# Swap by swap: a nanobody against sensory rhodopsin transducer

The target, bacterial sensory rhodopsin transducer: MLNRQNKLKGKNMEKHGKRIWFFPDGDRPPFGDSPLKGHESVVVLNPNKEQAVIKITFYYEDKDPVVTDEIVVEAERVCCMKTHEKKYFKEKTQPLETQYALKVESSVPVIVQYGRLDSRQTNLAYYTVMGYAED

The starting nanobody, numbered sequentially along its chain: QVQLQESGGGLVQPGGSLRLSCAASGSVDSIVLVGWYRQAPGKQREQVATITSGGSTRYADSVKGRFTISRDNAKNTVYLQMNSLKPEDTAVYYCNAVYRSEDGRYASSWGQGTQVTVSS

A model of the two together, with the target as the first chain:
Amino acid sequence: MLNRQNKLKGKNMEKHGKRIWFFPDGDRPPFGDSPLKGHESVVVLNPNKEQAVIKITFYYEDKDPVVTDEIVVEAERVCCMKTHEKKYFKEKTQPLETQYALKVESSVPVIVQYGRLDSRQTNLAYYTVMGYAED
Amino acid sequence: QVQLQESGGGLVQPGGSLRLSCAASGSVDSIVLVGWYRQAPGKQREQVATITSGGSTRYADSVKGRFTISRDNAKNTVYLQMNSLKPEDTAVYYCNAVYRSEDGRYASSWGQGTQVTVSS
Repeated sequence: MLNRQNKLKGKNMEKHGKRIWFFPDGDRPPFGDSPLKGHESVVVLNPNKEQAVIKITFYYEDKDPVVTDEIVVEAERVCCMKTHEKKYFKEKTQPLETQYALKVESSVPVIVQYGRLDSRQTNLAYYTVMGYAED
Repeated sequence: QVQLQESGGGLVQPGGSLRLSCAASGSVDSIVLVGWYRQAPGKQREQVATITSGGSTRYADSVKGRFTISRDNAKNTVYLQMNSLKPEDTAVYYCNAVYRSEDGRYASSWGQGTQVTVSS
């Protein structure tokens, strides 16, 4: 690849997203008693025409960070990863009711959202947030 | 850095077979994913097949059952065995490696491409 940054930037004007995303307030709620089960999710949109290879690092208050195995998000797909699902996290699912943070790293630019539903109370608590993103 | 060199392209009759090779050099232990892509004239580049460092494979629907991606770790080479070739498979085939650079971020490298032409 020769130095074609100006031409590549022109072709890459349609790129969307960022390669690194931070979410400083992770906390996995229990399922609760509601028909709407409590959970938290990390949602990755890959708008590219190639696979995104994803690595997630979990940071804790009182122990060293934990890094996931690589997770693949297919081209032009969305992937919703709940932090209790062994399908995505294997032995690295998040413990209940533990303050942590997470960093999502991707091999191509992606768009990432974090969400949490806490259904332990009759007045359910739900929010989503776009993280702090950088390249 | 990771450098890639493709080989094995050529002219083949419909129904024929070819085996593409992608030899990797440099920081090869840092590779996490290798993929074959193809681009026909006037078309967008499309993913054909991928293999992870752990050996998991994925294929485009258009090639499933006809193409096989495999890896020889001793030679740092990834292969694409292409069977039952059709004129629609005519394209430049590119190898791509996703790897972790020295700073811990992901990076990728592309090969130069090898032409595959399927025609009578």

All structures and effects on binding described here were computed, not measured.

## Step 1: R58Y/Y106I

The nanobody swaps R58Y/Y106I underperformed the starting design in silico. In CDR2, R58 had formed a salt bridge with target E74. In CDR3, Y106 had covered target V53, K55 and E105 through S107 and hydrogen-bonded to E70. The variant could not be placed reliably on the target, so its own contacts were unknown.

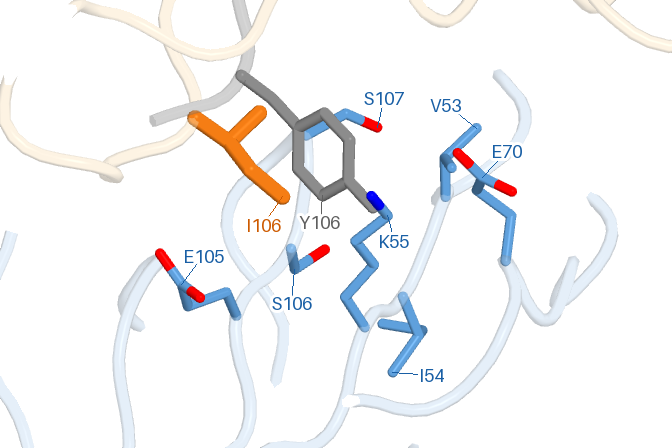
Y106I near target V53, K55 and E70, with the old side chain gray, the new one orange and target residues blue. Dashes in these pictures mark polar contacts in a single prediction; the text goes by what most predictions agree on, which may be fewer bonds.

## Step 2: V32L/R100Y/Y106I

V32L/R100Y/Y106I was predicted to bind more weakly than the start. V32 in CDR1 had rested against target E70, and R100 in CDR3 against target K55. No dependable arrangement emerged. As in step 1, isoleucine may have been a poor substitute for the broad ring at 106, though that swap was not isolated.

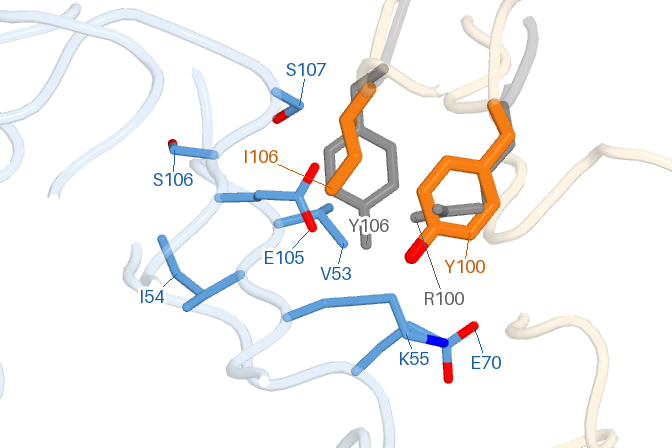
Y106I and R100Y beside target V53, K55, E70 and E105.

## Step 3: R58H/R100Y

R58H/R100Y brought a predicted loss against the start. It removed a positive charge near target K55, but also the arginine that paired with target E74. Histidine is shorter and mostly neutral, so it may not have replaced that contact, although the variant's position was too uncertain to tell.

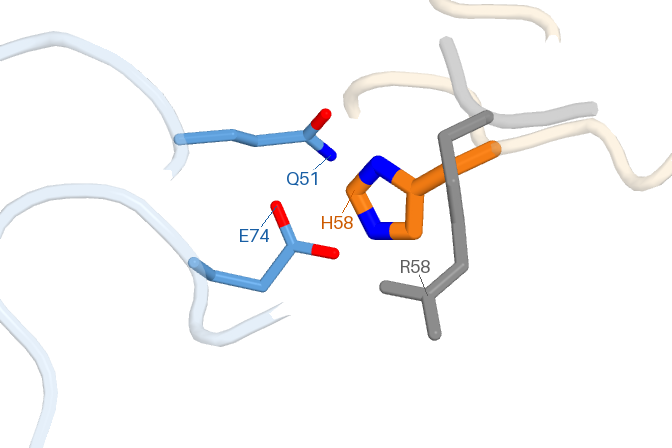
R58H with target Q51 and E74.

## Step 4: T50G/Y106W

T50G/Y106W was predicted to destabilize the starting complex. T50 in CDR2 had touched and hydrogen-bonded to target Q51, and glycine left no side chain there. Tryptophan kept position 106 aromatic but enlarged it. Without a trustworthy model of the complex, either change could have been responsible.

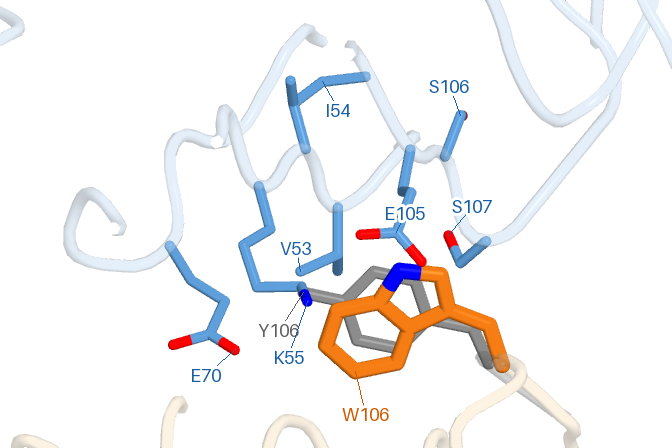
Y106W, overlaid on the earlier design's pose, near target V53, K55, E70 and S107.

## Step 5: R58N/V98T/Y106Q

With R58N/V98T/Y106Q, the nanobody underperformed the start in silico. It gave up the charge facing target E74 and the ring at 106, while CDR3 position 98, which had grazed target V53 and S107, became more polar. The new contacts could not be established.

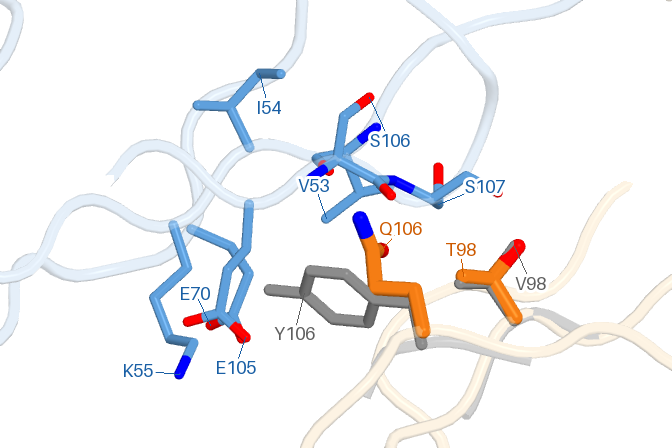
Y106Q and V98T, overlaid on the earlier design's pose, near target V53, K55 and S107.

## Step 6: V32L/L33V

The CDR1 pair V32L/L33V gave a predicted loss, leaving the start as the best design so far. V32 had leaned on target E70 and L33 on target V53. Both positions stayed hydrophobic, yet no convincing fit emerged, suggesting that side-chain length and branching mattered here.

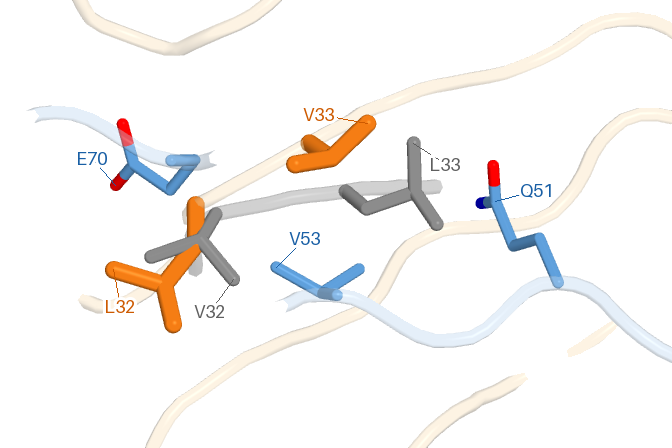
L33V and V32L alongside target Q51, V53 and E70.

## Step 7: R100Y/Y106F

R100Y/Y106F outperformed the start in silico and became the best design so far. Y100 still lay against target K55, now without a like charge beside it. F106 retained most of the old ring's contacts but lost the hydrogen bond to target E70, which Y100 took over. Framework Q47 also gained a hydrogen bond to the backbone of target Q51.

R100Y had appeared in the predicted losses of steps 2 and 3, so its value probably depended on the accompanying swaps. Here both R58 and a ring at 106 remained.

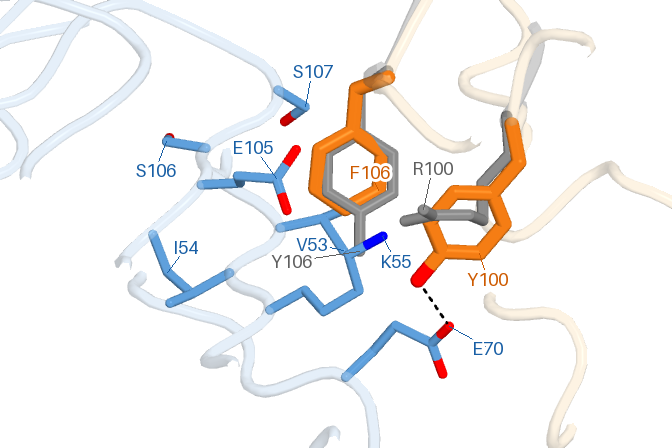
Y106F and R100Y among target V53, K55, E70 and S107.

## Step 8: L33M/R58Y/V98I

Adding L33M/R58Y/V98I left predicted binding about unchanged, and the step 7 design stayed. M33 and I98 kept their predecessors' contacts with target V53 and S107, respectively. Y58 traded the salt bridge with target E74 for contact with Q51. The nanobody shifted, and Y100 lost its hydrogen bond to target E70, so gains and losses may have cancelled.

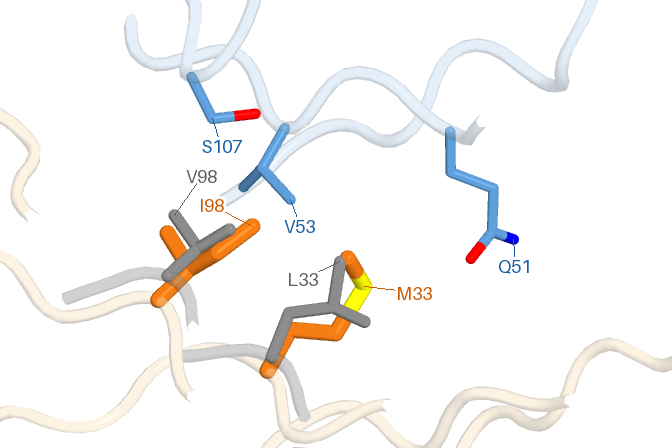
L33M and V98I with target Q51, V53 and S107.

## Step 9: L33M/S53R/R58Y

L33M/S53R/R58Y was predicted to bind more tightly than the step 7 design, and all three swaps were carried forward. In CDR2, S53 had lacked a steady partner, whereas the long, positive R53 formed a salt bridge with target E70. M33 and Y58 met target V53 and Q51 as in step 8. As the nanobody shifted, T50 and V98 lost their snug contacts with target Q51 and S107.

The new salt bridge was the likeliest source of the gain, although this variant also differed from step 8 at position 98.

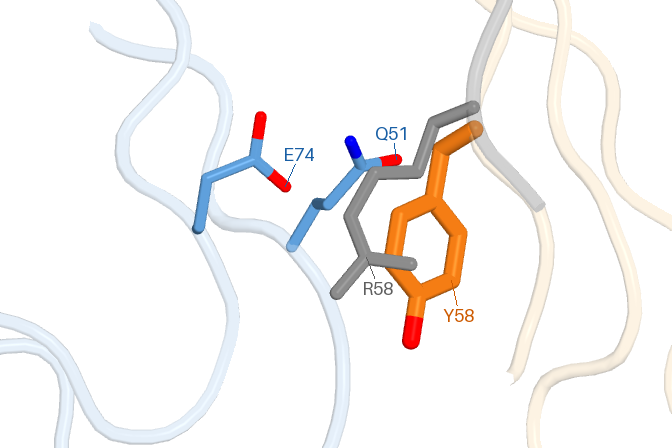
R58Y near target Q51 and E74.

## Step 10: M33L/R105V/S108Q

M33L/R105V/S108Q produced a large predicted loss against the step 9 design and was dropped. M33 had rested on target V53. In CDR3, R105 had only skimmed target I20, E105, E134 and D135, and S108 had no regular partner. Losing a positive charge near those acidic residues may have mattered, but the variant had no reliable placement to support an explanation.

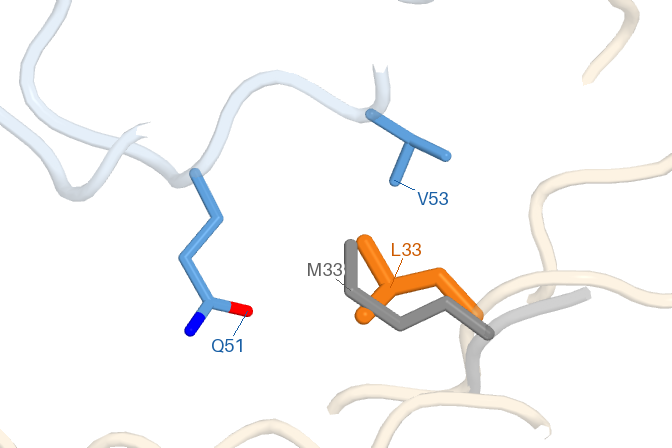
M33L beside target Q51 and V53.

## Step 11: V98I/S108H

V98I/S108H was predicted to stabilize the complex and joined the best design so far. With a shift in the nanobody's position, I98 pressed against target S107, which the smaller valine had only brushed. H108 also settled against S107 and hydrogen-bonded to its backbone, engaging a previously idle position. Both swaps added contact, so neither could take sole credit.

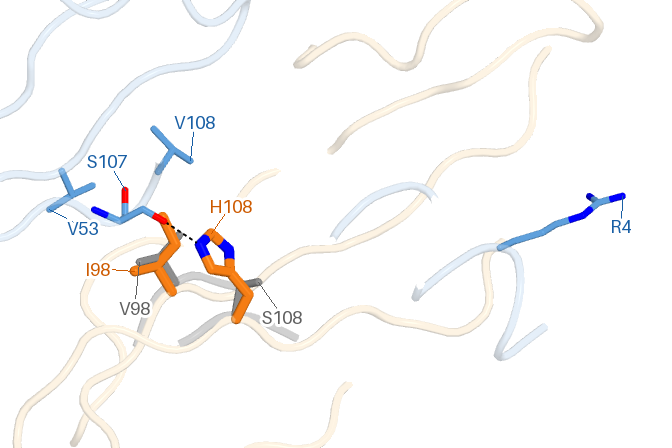
S108H and V98I near target R4, V53, S107 and V108.

## Step 12: Y58F/I98P

Y58F/I98P was predicted to bind far more weakly than the step 11 design. Y58 had contacted target Q51 and I98 target S107, but the variant's contacts were unresolved. Phenylalanine removed only a hydroxyl, whereas proline restricts the backbone and lacks its amide hydrogen. That made I98P a plausible, unproven cause.

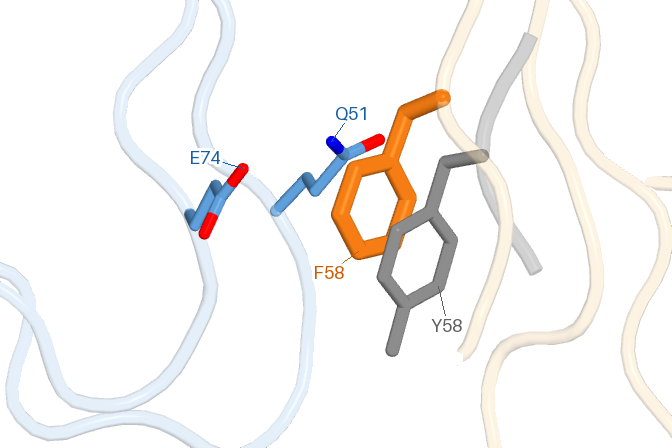
Y58F with target Q51 and E74.

## Step 13: Y58T/G104Y

Y58T/G104Y greatly underperformed the best design so far in silico. Threonine removed the ring lying against target Q51. G104 in CDR3 had hydrogen-bonded through its backbone to target K55, and tyrosine may have disfavored a loop shape that glycine allowed. No credible geometry was available to check this.

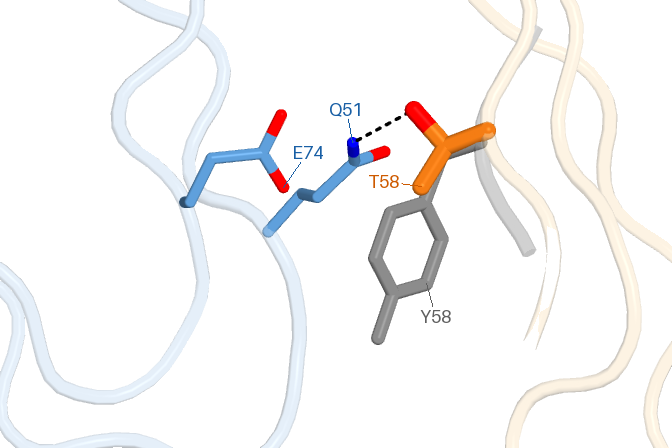
Y58T beside target Q51 and E74.

## Step 14: Y58R/I98T/H108N

A large predicted loss followed Y58R/I98T/H108N, so the step 11 design stayed. Both side chains resting on target S107 became smaller, and the ring against target Q51 disappeared. Although R58 had paired with target E74 in earlier designs, this combination found no well-defined place on the target.

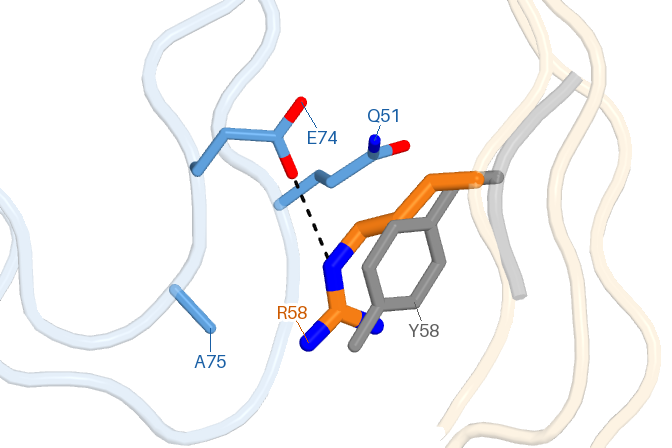
Y58R near target Q51, E74 and A75.

## Step 15: R53E/Y100K/G104R

R53E/Y100K/G104R was predicted to destabilize the complex severely and was discarded. R53 and Y100 had both engaged target E70, while Y100 and G104 had contacted target K55. The new arrangement was uncertain, but in the old one the swaps would have put negative charge near E70 and positive charges near K55, making repulsion a reasonable explanation.

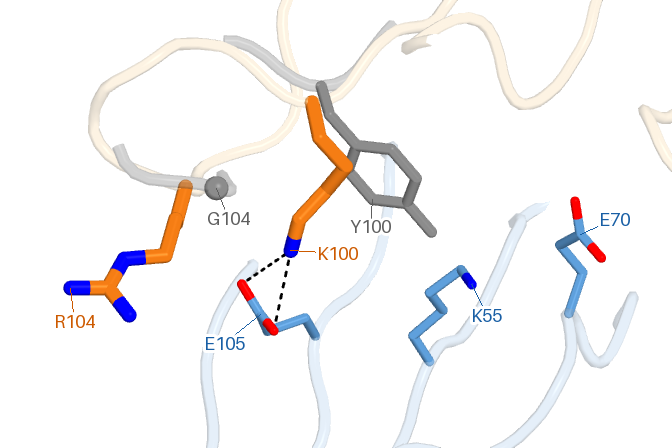
Y100K and G104R with target K55, E70 and E105.

## Step 16: Y58W/Y100L

Y58W/Y100L roughly matched the step 11 design in silico and was not adopted. W58 kept a ring against target Q51. L100 still touched target K55 but lost contact with E70, including the hydrogen bond. That bond therefore seemed dispensable here, unless tryptophan compensated for it.

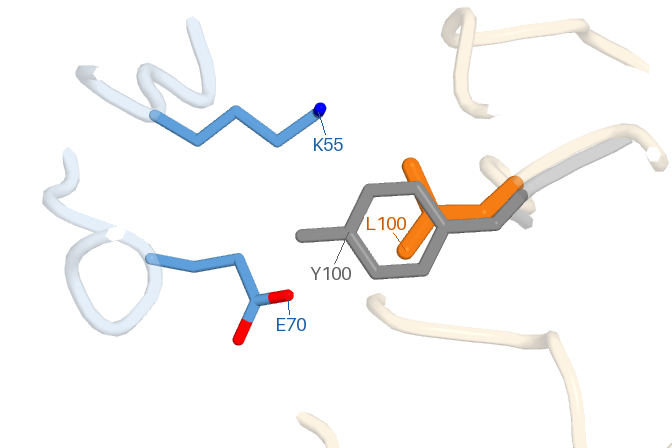
Y100L beside target K55 and E70.

## Step 17: R53S/Y58H

With R53S/Y58H, the nanobody was predicted to bind much more weakly than the best design so far. Serine lost the salt bridge to target E70. H58 stayed against target Q51 and added a hydrogen bond to E74, while nanobody Q47 lost its packing against Q51. Together with step 9, this suggested an important role for R53, though histidine could have contributed to the loss.

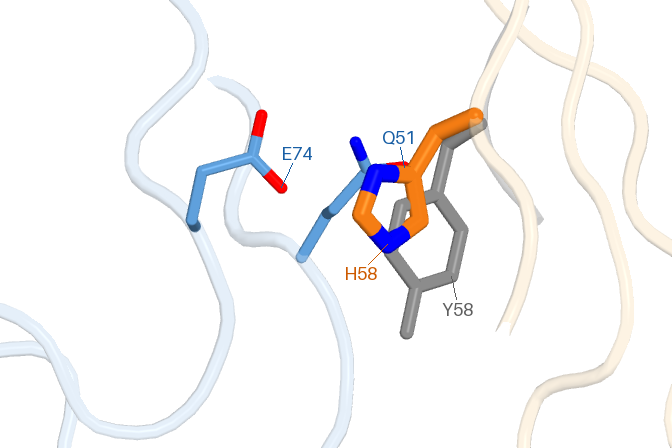
Y58H alongside target Q51 and E74.

## Step 18: M33W/T52E/Y58I

M33W/T52E/Y58I underperformed the step 11 design by a wide margin in silico. W33 reached target Q51 as well as V53, and nanobody T50 also closed against Q51. However, I58 only grazed Q51, and nanobody Q47 no longer nestled against it. In CDR2, T52 had lightly touched target V72, whereas E52 found no lasting partner. Rearranged packing or an unpaired negative charge near this acidic surface may have outweighed the added contacts.

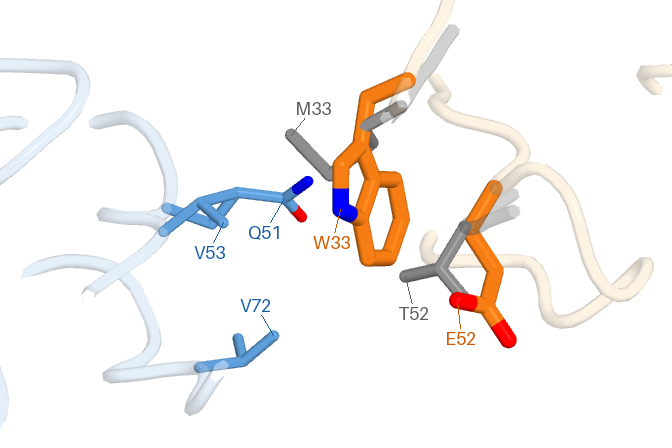
M33W and T52E near target Q51, V53 and V72.

## The resulting design

The step 11 design was best overall. It carried L33M/S53R/R58Y/V98I/R100Y/Y106F/S108H, had a confidently modelled interface and was predicted to bind far more tightly than the start.

Its sequence: QVQLQESGGGLVQPGGSLRLSCAASGSVDSIVMVGWYRQAPGKQREQVATITRGGSTYYADSVKGRFTISRDNAKNTVYLQMNSLKPEDTAVYYCNAIYYSEDGRFAHSWGQGTQVTVSS

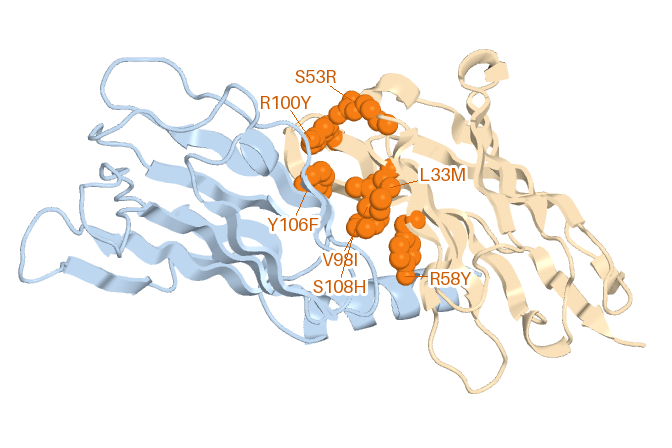
The whole final complex, with the target pale blue, the nanobody pale orange and side chains that differ from the start as orange spheres.

## What this target wants from a binder

The predictions favored phenylalanine at nanobody position 106, covering target V53, K55 and E105 through S107, and arginine at 53, pairing with target E70. They also favored an uncharged residue at 100 beside target K55, either tyrosine or apparently leucine, with G104 supplying a backbone hydrogen bond.

Around these, the preferred design set M33 against target V53, and I98 and H108 against target S107. With R53 present, tyrosine or tryptophan at 58 suited target Q51. Framework Y37 and Q47 hydrogen-bonded to target E50 and Q51, respectively.

The predictions disfavored combinations that put like charges near target E70 or K55, removed or enlarged the ring at 106, replaced G104, or introduced proline or threonine at 98. Because every step combined swaps, these preferences for individual positions remain inferences.